The binder covers a mostly helical surface of an HTH hxlR-type domain-containing protein from Actinomycetes. Two stretches that lie far apart in the target's sequence come together here, presenting leucine and phenylalanine side chains among polar and charged neighbors. The binder is a nanobody of 115 residues. Every structure and binding outcome described here is a computed prediction, not a measurement.

Target sequence: MDRTGRAHRPEPGEGTSGAPQPRDDLNCQARSVMDRVGDKWSLAVVNQLSAGPRRFTEVRRMLPGINQRMLTSTLRALERDGLVSRTIHAQIPPRVDYELTALGRTLLDTVSSLFDWAASNAADIDEARRRYDARDRP

Starting nanobody: EVQLVESGGGLVQTGDSLRLSCAASGSDGIFLIMAWFRQAPGKQRELVARVLLSGSTKYADFAKVRFTISRDTAKQTVYLQMSSLRPEDTAVYYCAVQNIFNSYWGQGTQVTVSS

Here is the predicted structure of the unmutated complex.
């Protein structure tokens, strides 16, 4: 499925045993998008680009802790998934802009709801953790 | 660096209306959540309302009928329209915003509702 996400681990599709669904490619695509949601740098880059086109160095400056290699691979993965577009402007020197696509914007709406859920339930989650941690466990 | 500036507070009489606004200066990405909280003297800070990037809103029970939250994403600004104010609405009102990694809080604006 994936080269830097690299094609040859024990595949998540291992054991597609004999009852394939007509939409096996949709399951693969859904898993790929869920990998983006779980990757903090992918979401951070998408968030930065939501405000408008940015050059590489502008995005890097706004994301403390990301290095050049990591930002490069993150932008490539987002472009491959259709969440970010890359535009080369004919100038001297050439200007390269990264921009959030319409599809990328719909992902931010979904993530916003997830963050709201987490914030709204933080006290309940903390209480559940305290009860669990206080239990006598053999 | 992001800084939040609240405005619109003040002293009003019971039954009056006020509109609070909070503008963010600086940028480190779009805010997924923008919200208003309040803290009355001697009480814990409590949510008044929040609005998501989609426009979805949520209100505390005391605010559901009388208050309206809205946002202008292009201006990085969140508003709270308060109507039919009561003395128990007296508090410092804080705006808060959340992006992927960071929360930011304003310094607060005083709202005082006299009888």

Numbering runs sequentially along each chain and follows no antibody convention. In the starting model, CDR1 sets I30 against target S50, L32 against target S112 and F115, and I33 against target F115 and D116. In CDR2, R50 forms a salt bridge with target D116, L52 rests on that same aspartate, L53 meets target L108, and K58 hydrogen bonds to target S120. CDR3 places I100 among target L43, N47 and F115, and F101 against target K40 and A44. All substitutions are in the nanobody, and each design is built from and compared with the best so far, called the incumbent.

Design 1 combines D28H in CDR1 with R50K and L52S in CDR2, and is predicted to associate with the target less readily than the incumbent. D28 only grazes target N47, whereas R50 and L52 both engage target D116. Lysine keeps the positive charge but lacks arginine's broad hydrogen-bonding group, and serine removes most of the leucine's packing surface. Poorer support for D116 is a plausible cause, but the three effects cannot be separated, and the variant has no reliable bound structure in which to inspect new contacts.

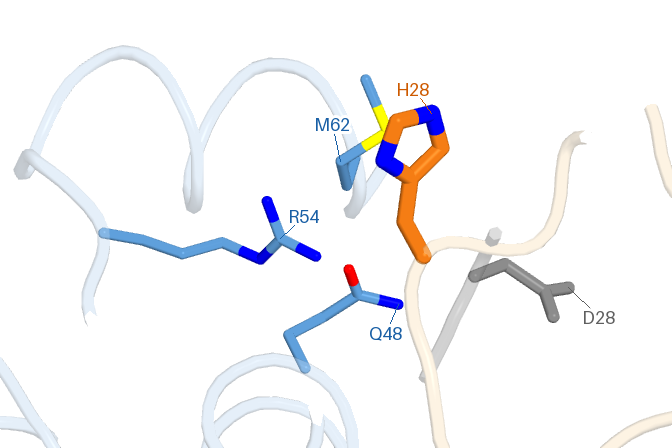
The D28H substitution near target Q48, R54 and M62, with the old side chain in gray, the new one in orange and target residues in blue. The close-ups each come from a single predicted structure, whose polar contacts are dashed; the discussion ignores those that don't recur across predictions.

Design 2 carries I33Q alone, and the predicted verdict is destabilizing for binding. In the incumbent, this CDR1 isoleucine lies against target F115 and D116. With glutamine, the nanobody cannot be placed with confidence. A flexible, polar amide is probably a poor replacement for a branched hydrocarbon beside the phenylalanine ring.

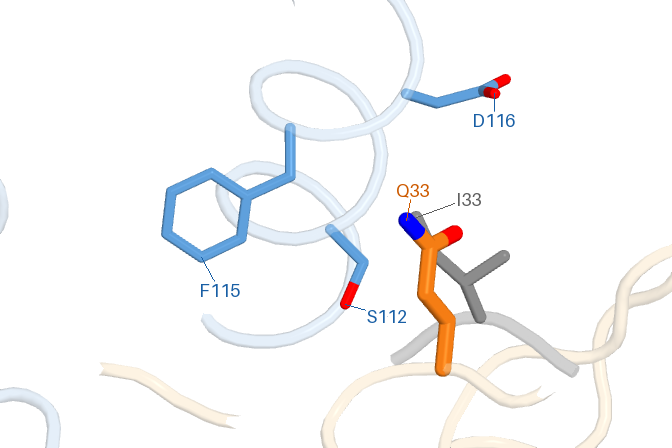
The I33Q substitution with target S112, F115 and D116.

In design 3, the L52Y change in CDR2 is expected to hurt binding. The leucine sits against target D116, which also holds the salt bridge from binder R50. A tyrosine ring may be too bulky for that arrangement, though the variant's position is too uncertain to demonstrate a clash.

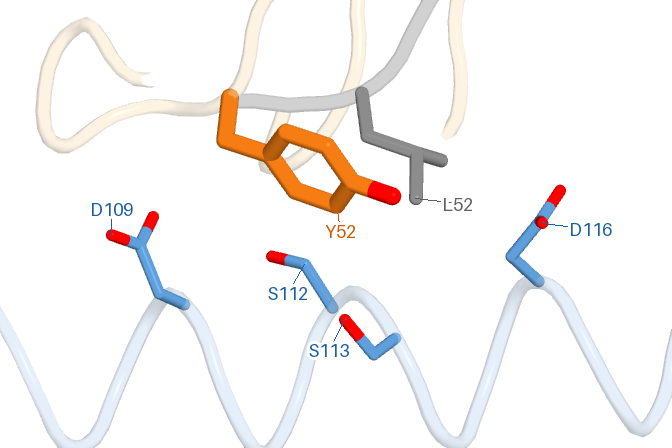
The L52Y substitution with target D109, S112, S113 and D116.

Design 4 makes one substitution in each loop, I33L, S54A and I100N, and is modelled as a probably worse binder. Beforehand, I33 and I100 both touch target F115, I100 also reaches target L43 and N47, and S54 just brushes target D109. No dependable complex emerges afterward. Reshaping one hydrophobic partner of F115 while making another polar could undermine that patch, but no single substitution can be blamed.

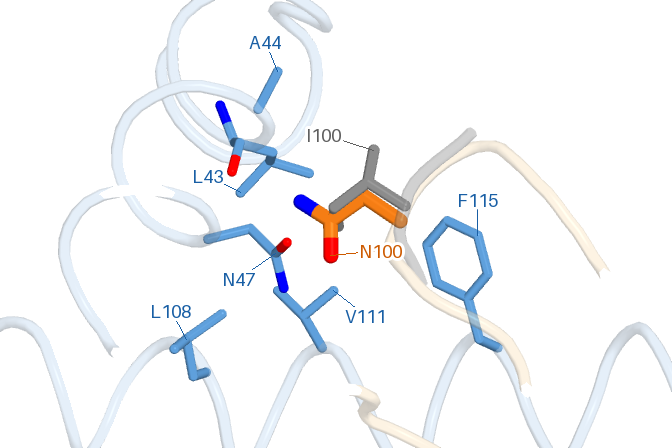
The I100N substitution, overlaid on the incumbent's pose, with target L43, A44, N47, L108, V111 and F115.

Design 5 pairs L32R with I33Y in CDR1, and its predicted association is weaker than the incumbent's. The two original side chains together cover target S112, F115 and D116, while the contacts of their replacements are unresolved. Both new residues are larger and one is charged, so crowding and the cost of burying a charge are reasonable suspects.

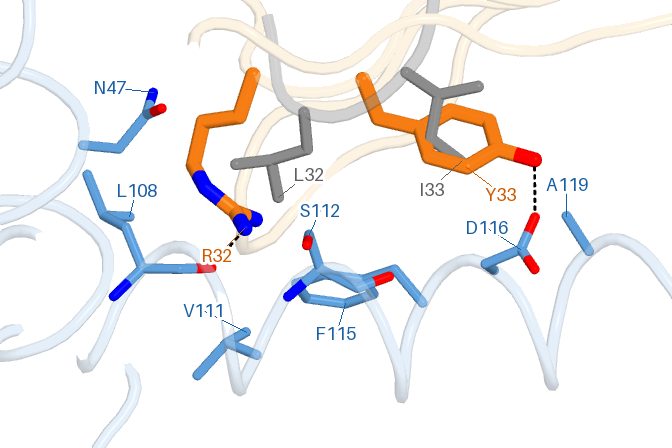
The L32R and I33Y substitutions with nearby target residues, including S112, F115, D116 and A119.

Design 6 introduces G29L and I30S, also in CDR1, and the computed effect on binding is destabilizing. G29 lies at the fringe of target N47 and Q48, and I30 leans on target S50. The variant finds no trustworthy placement. Leucine may restrict a backbone that glycine leaves flexible, or serine may give up useful packing, and the pair does not distinguish these possibilities.

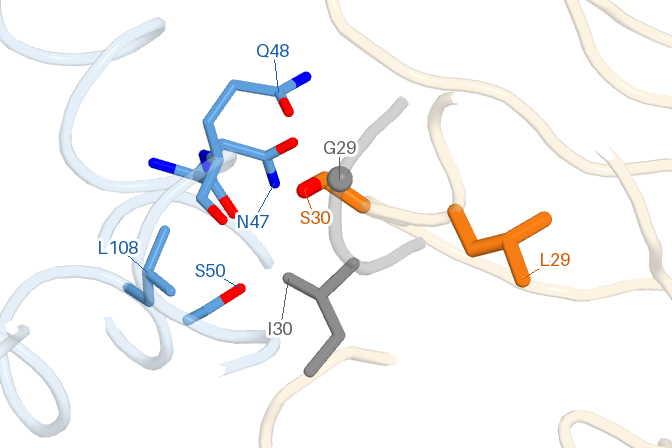
The G29L and I30S substitutions, overlaid on the incumbent's pose, with target N47, Q48, S50 and L108.

In design 7, G29S on its own is predicted to be about neutral for binding. Serine keeps a glancing contact with target Q48 but not with N47. Elsewhere, binder D28 gains packing against target M62 and binder I30 against target A51, while binder I100 loses its packing against target N47. These shifts may offset one another, and position 29 appears not to require glycine. The substitution is not carried forward.

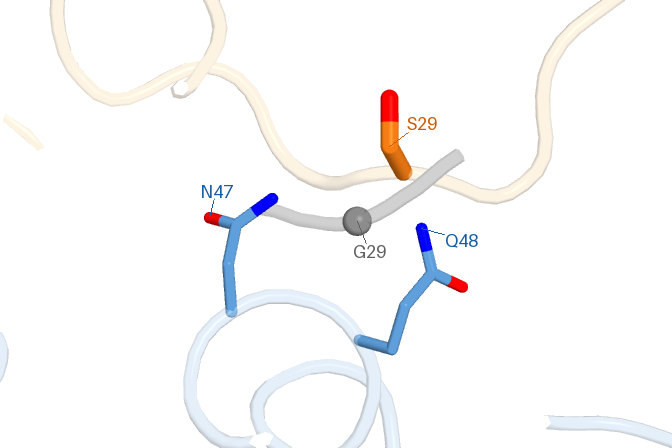
The G29S substitution with target N47 and Q48.

Design 8, with L32S alone, is probably a worse binder according to the prediction. Leucine spans target S112 and F115 in the incumbent, and the serine variant has no well-defined bound position. Because this substitution is isolated, it points directly at position 32, which seems to need more nonpolar surface than serine can offer the aromatic ring.

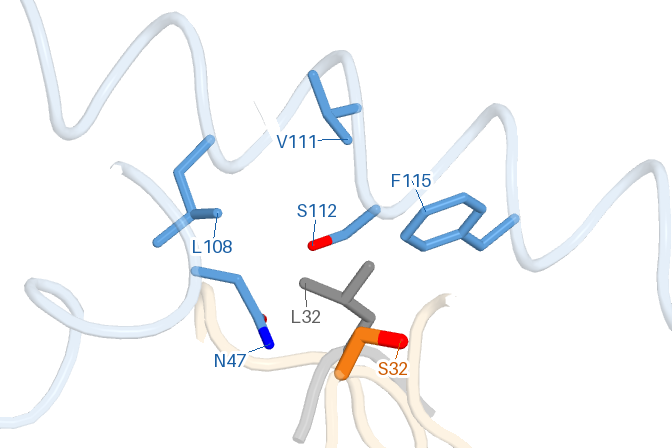
The L32S substitution with target N47, L108, V111, S112 and F115.

Design 9 places S54D in CDR2 and is expected to bind less readily than the incumbent. The serine makes only slight contact with target D109, so there is little packing to lose. Aspartate would bring one negative charge close to another. Repulsion is the natural inference, although there is no reliable structure of the variant complex to confirm it.

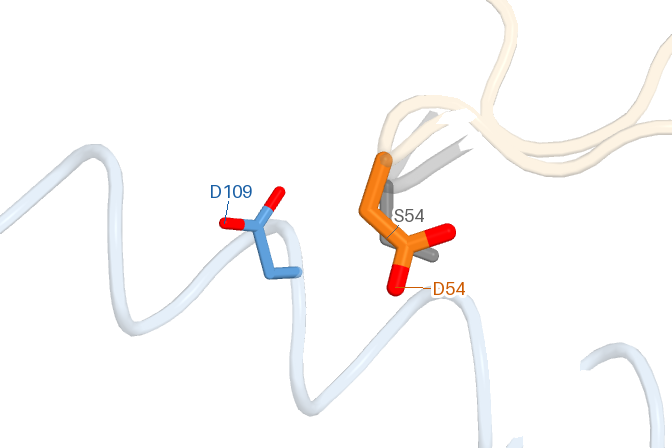
The S54D substitution, overlaid on the incumbent's pose, with target D109.

Design 10 combines I30V and L32V, and the modelled verdict is destabilizing. Each CDR1 side chain loses a carbon, one facing target S50 and the other facing target S112 and F115, and where the valines would settle is unclear. Reduced reach at position 32 would agree with the L32S result, but I30V may also contribute. The starting nanobody remains the incumbent.

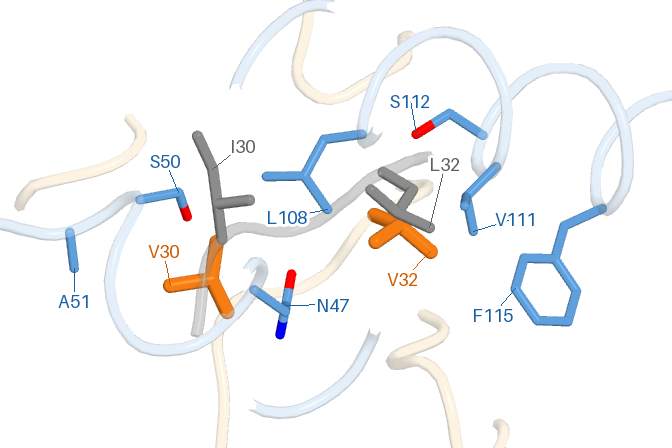
The I30V and L32V substitutions with nearby target residues, including S50, A51, S112 and F115.

In design 11, I30A in CDR1 and I100V in CDR3 together are predicted to help binding. Position 30 exchanges packing against target S50 for a backbone hydrogen bond to target N47. V100 still rests on N47 but lacks the isoleucine's contacts with target L43 and F115. Around them, binder D28, Q98 and F101 gain packing against target M62, F115 and L63, respectively. The smaller side chains may let both loops settle more favorably, though the credit belongs to the pair. Both substitutions pass into the new incumbent.

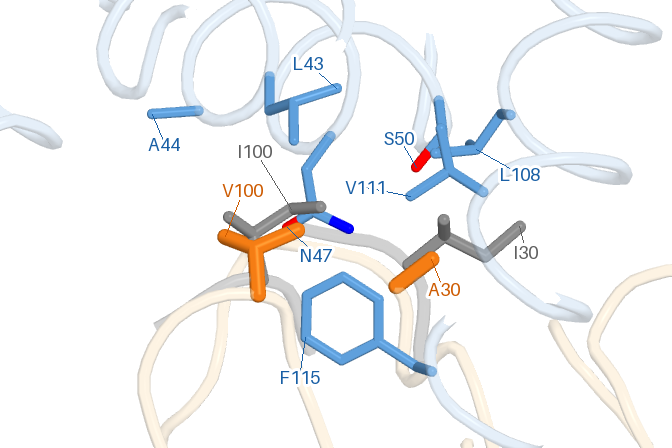
The I30A and I100V substitutions with nearby target residues, including L43, A44, N47, S50 and F115.

Design 12 adds G29H in CDR1 and Q98K and F101L in CDR3, and is computed to be a probably better binder. Histidine lies against target Q48, which glycine only skimmed. K98 retains the contact with target F115, where a lysine can offer both a hydrocarbon stem and a cation to the ring. L101 meets target K40 and A44, whereas the incumbent's phenylalanine meets A44 and L63. Binder D28 leaves target M62 for a salt bridge with target R54, and binder V100 gains a backbone hydrogen bond to target N47. The added polar contacts may explain the gain, which cannot be assigned to one substitution. All three are kept.

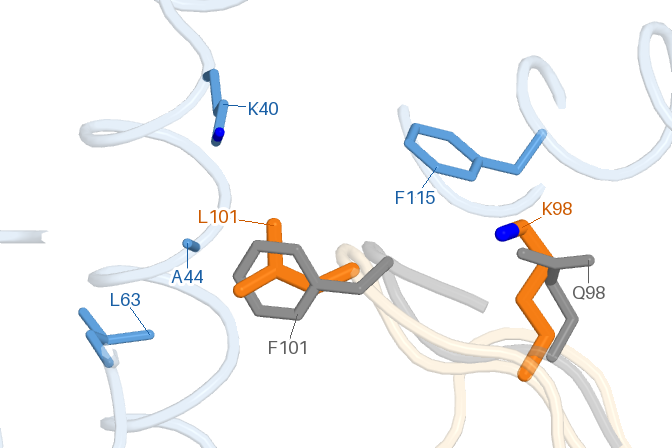
The Q98K and F101L substitutions with target K40, A44, L63 and F115.

Design 13 alters CDR3 with K98L, V100G and L101D, and is predicted to associate far less readily than the incumbent. Before the change, K98 contacts target F115, V100 sits among target L43, A44 and N47, and L101 covers target K40 and A44. Afterward there is no credible docked arrangement. Glycine removes a side chain and loosens the loop, while aspartate puts a charge where leucine supplied nonpolar packing. Together with the loss of the lysine, this likely dismantles the loop's fit, despite any attraction between the aspartate and target K40. The incumbent stands.

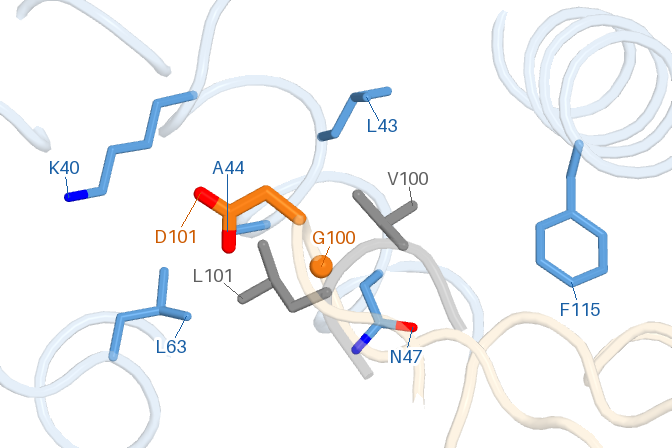
The V100G and L101D substitutions with target K40, L43, A44, N47, L63 and F115.

Design 14 carries the single CDR3 substitution N99D, and the predicted verdict is stabilizing for binding. Asparagine and aspartate both make only marginal contact with target N47 and F115. Elsewhere, binder L32 gains a backbone hydrogen bond to target S112, while binder L52 and S54 lose packing against target S113 and D109, respectively. The contacts at position 99 do not explain the improvement, and an indirect effect on loop shape or charge balance is only a conjecture. This design becomes the incumbent.

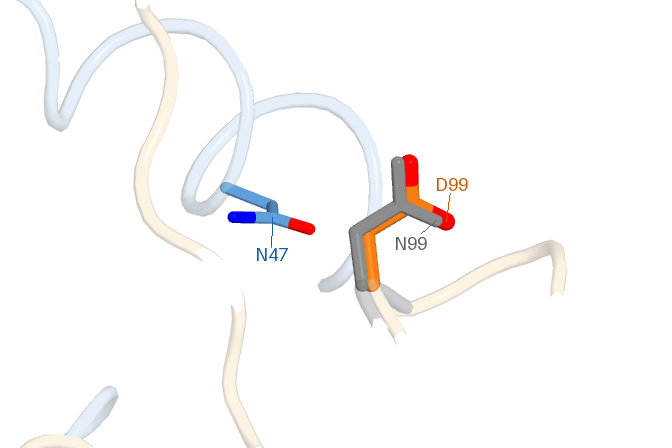
The N99D substitution with target N47.

In design 15, L32M in CDR1 and L101S in CDR3 are expected to hurt binding severely. The incumbent's L32 lies against target S112 and F115 and hydrogen bonds to S112 through the backbone, while L101 rests on target K40 and A44. The variant cannot be positioned reliably. Methionine is more flexible than leucine and serine is much smaller, so two separate anchors may loosen at once, in unknown proportions. Neither substitution is kept.

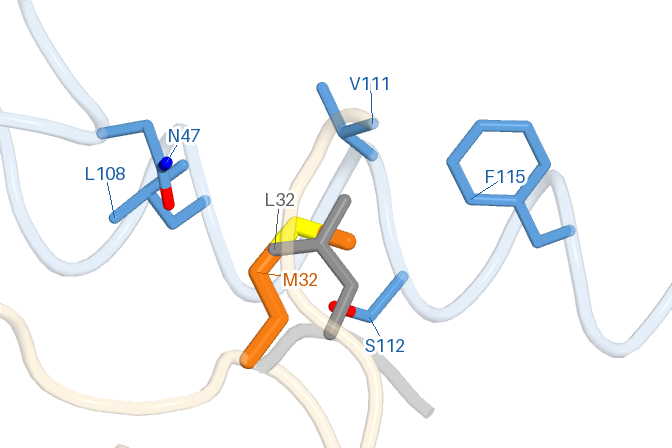
The L32M substitution with target N47, L108, V111, S112 and F115.

The best design overall is design 14, which carries G29H, I30A, Q98K, N99D, I100V and F101L. It is predicted to bind far better than the starting nanobody, and its interface is modelled with confidence.

Final nanobody: EVQLVESGGGLVQTGDSLRLSCAASGSDHAFLIMAWFRQAPGKQRELVARVLLSGSTKYADFAKVRFTISRDTAKQTVYLQMSSLRPEDTAVYYCAVKDVLNSYWGQGTQVTVSS

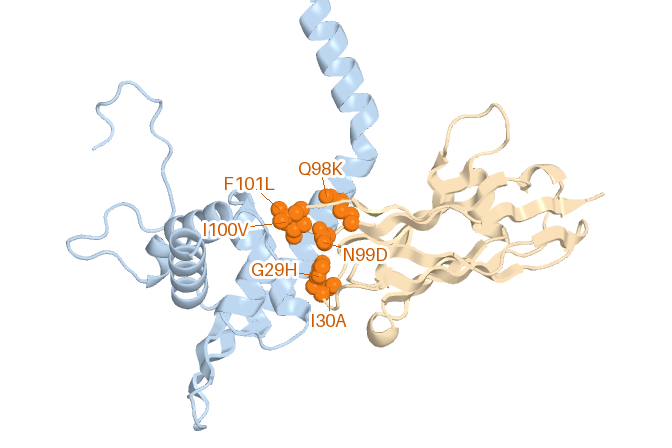
The whole final complex, with the target in pale blue, the binder in pale orange and the side chains that differ from the start as orange spheres.

The predictions favor a binder that surrounds target F115 and D116. Binder L32 and I33 supply branched nonpolar side chains against F115, with K98 alongside. Binder R50 and K58 form salt bridges with D116, L52 packs against it, and L53 covers target L108. The most direct evidence is for keeping L32, I33 and L52, since a lone substitution at each lowers predicted binding.

On the other stretch of the target, the favored design uses the compact A30 and V100, both with backbone hydrogen bonds to target N47, and A30 with another to target S50. Binder H29 lies against target N47 and Q48, the acidic D28 pairs with target R54, and the nonpolar L101 covers target K40 and A44. These preferences come from combined substitutions, whereas aspartate at binder position 99 is favored in its own right despite making little contact.

The predictions argue against polar replacements at binder positions 32 and 33, a bulky ring at 52, and a negative charge at 54 near target D109. Less directly, they also disfavor trading the nonpolar side chains at 100 and 101 for glycine or small polar or acidic residues.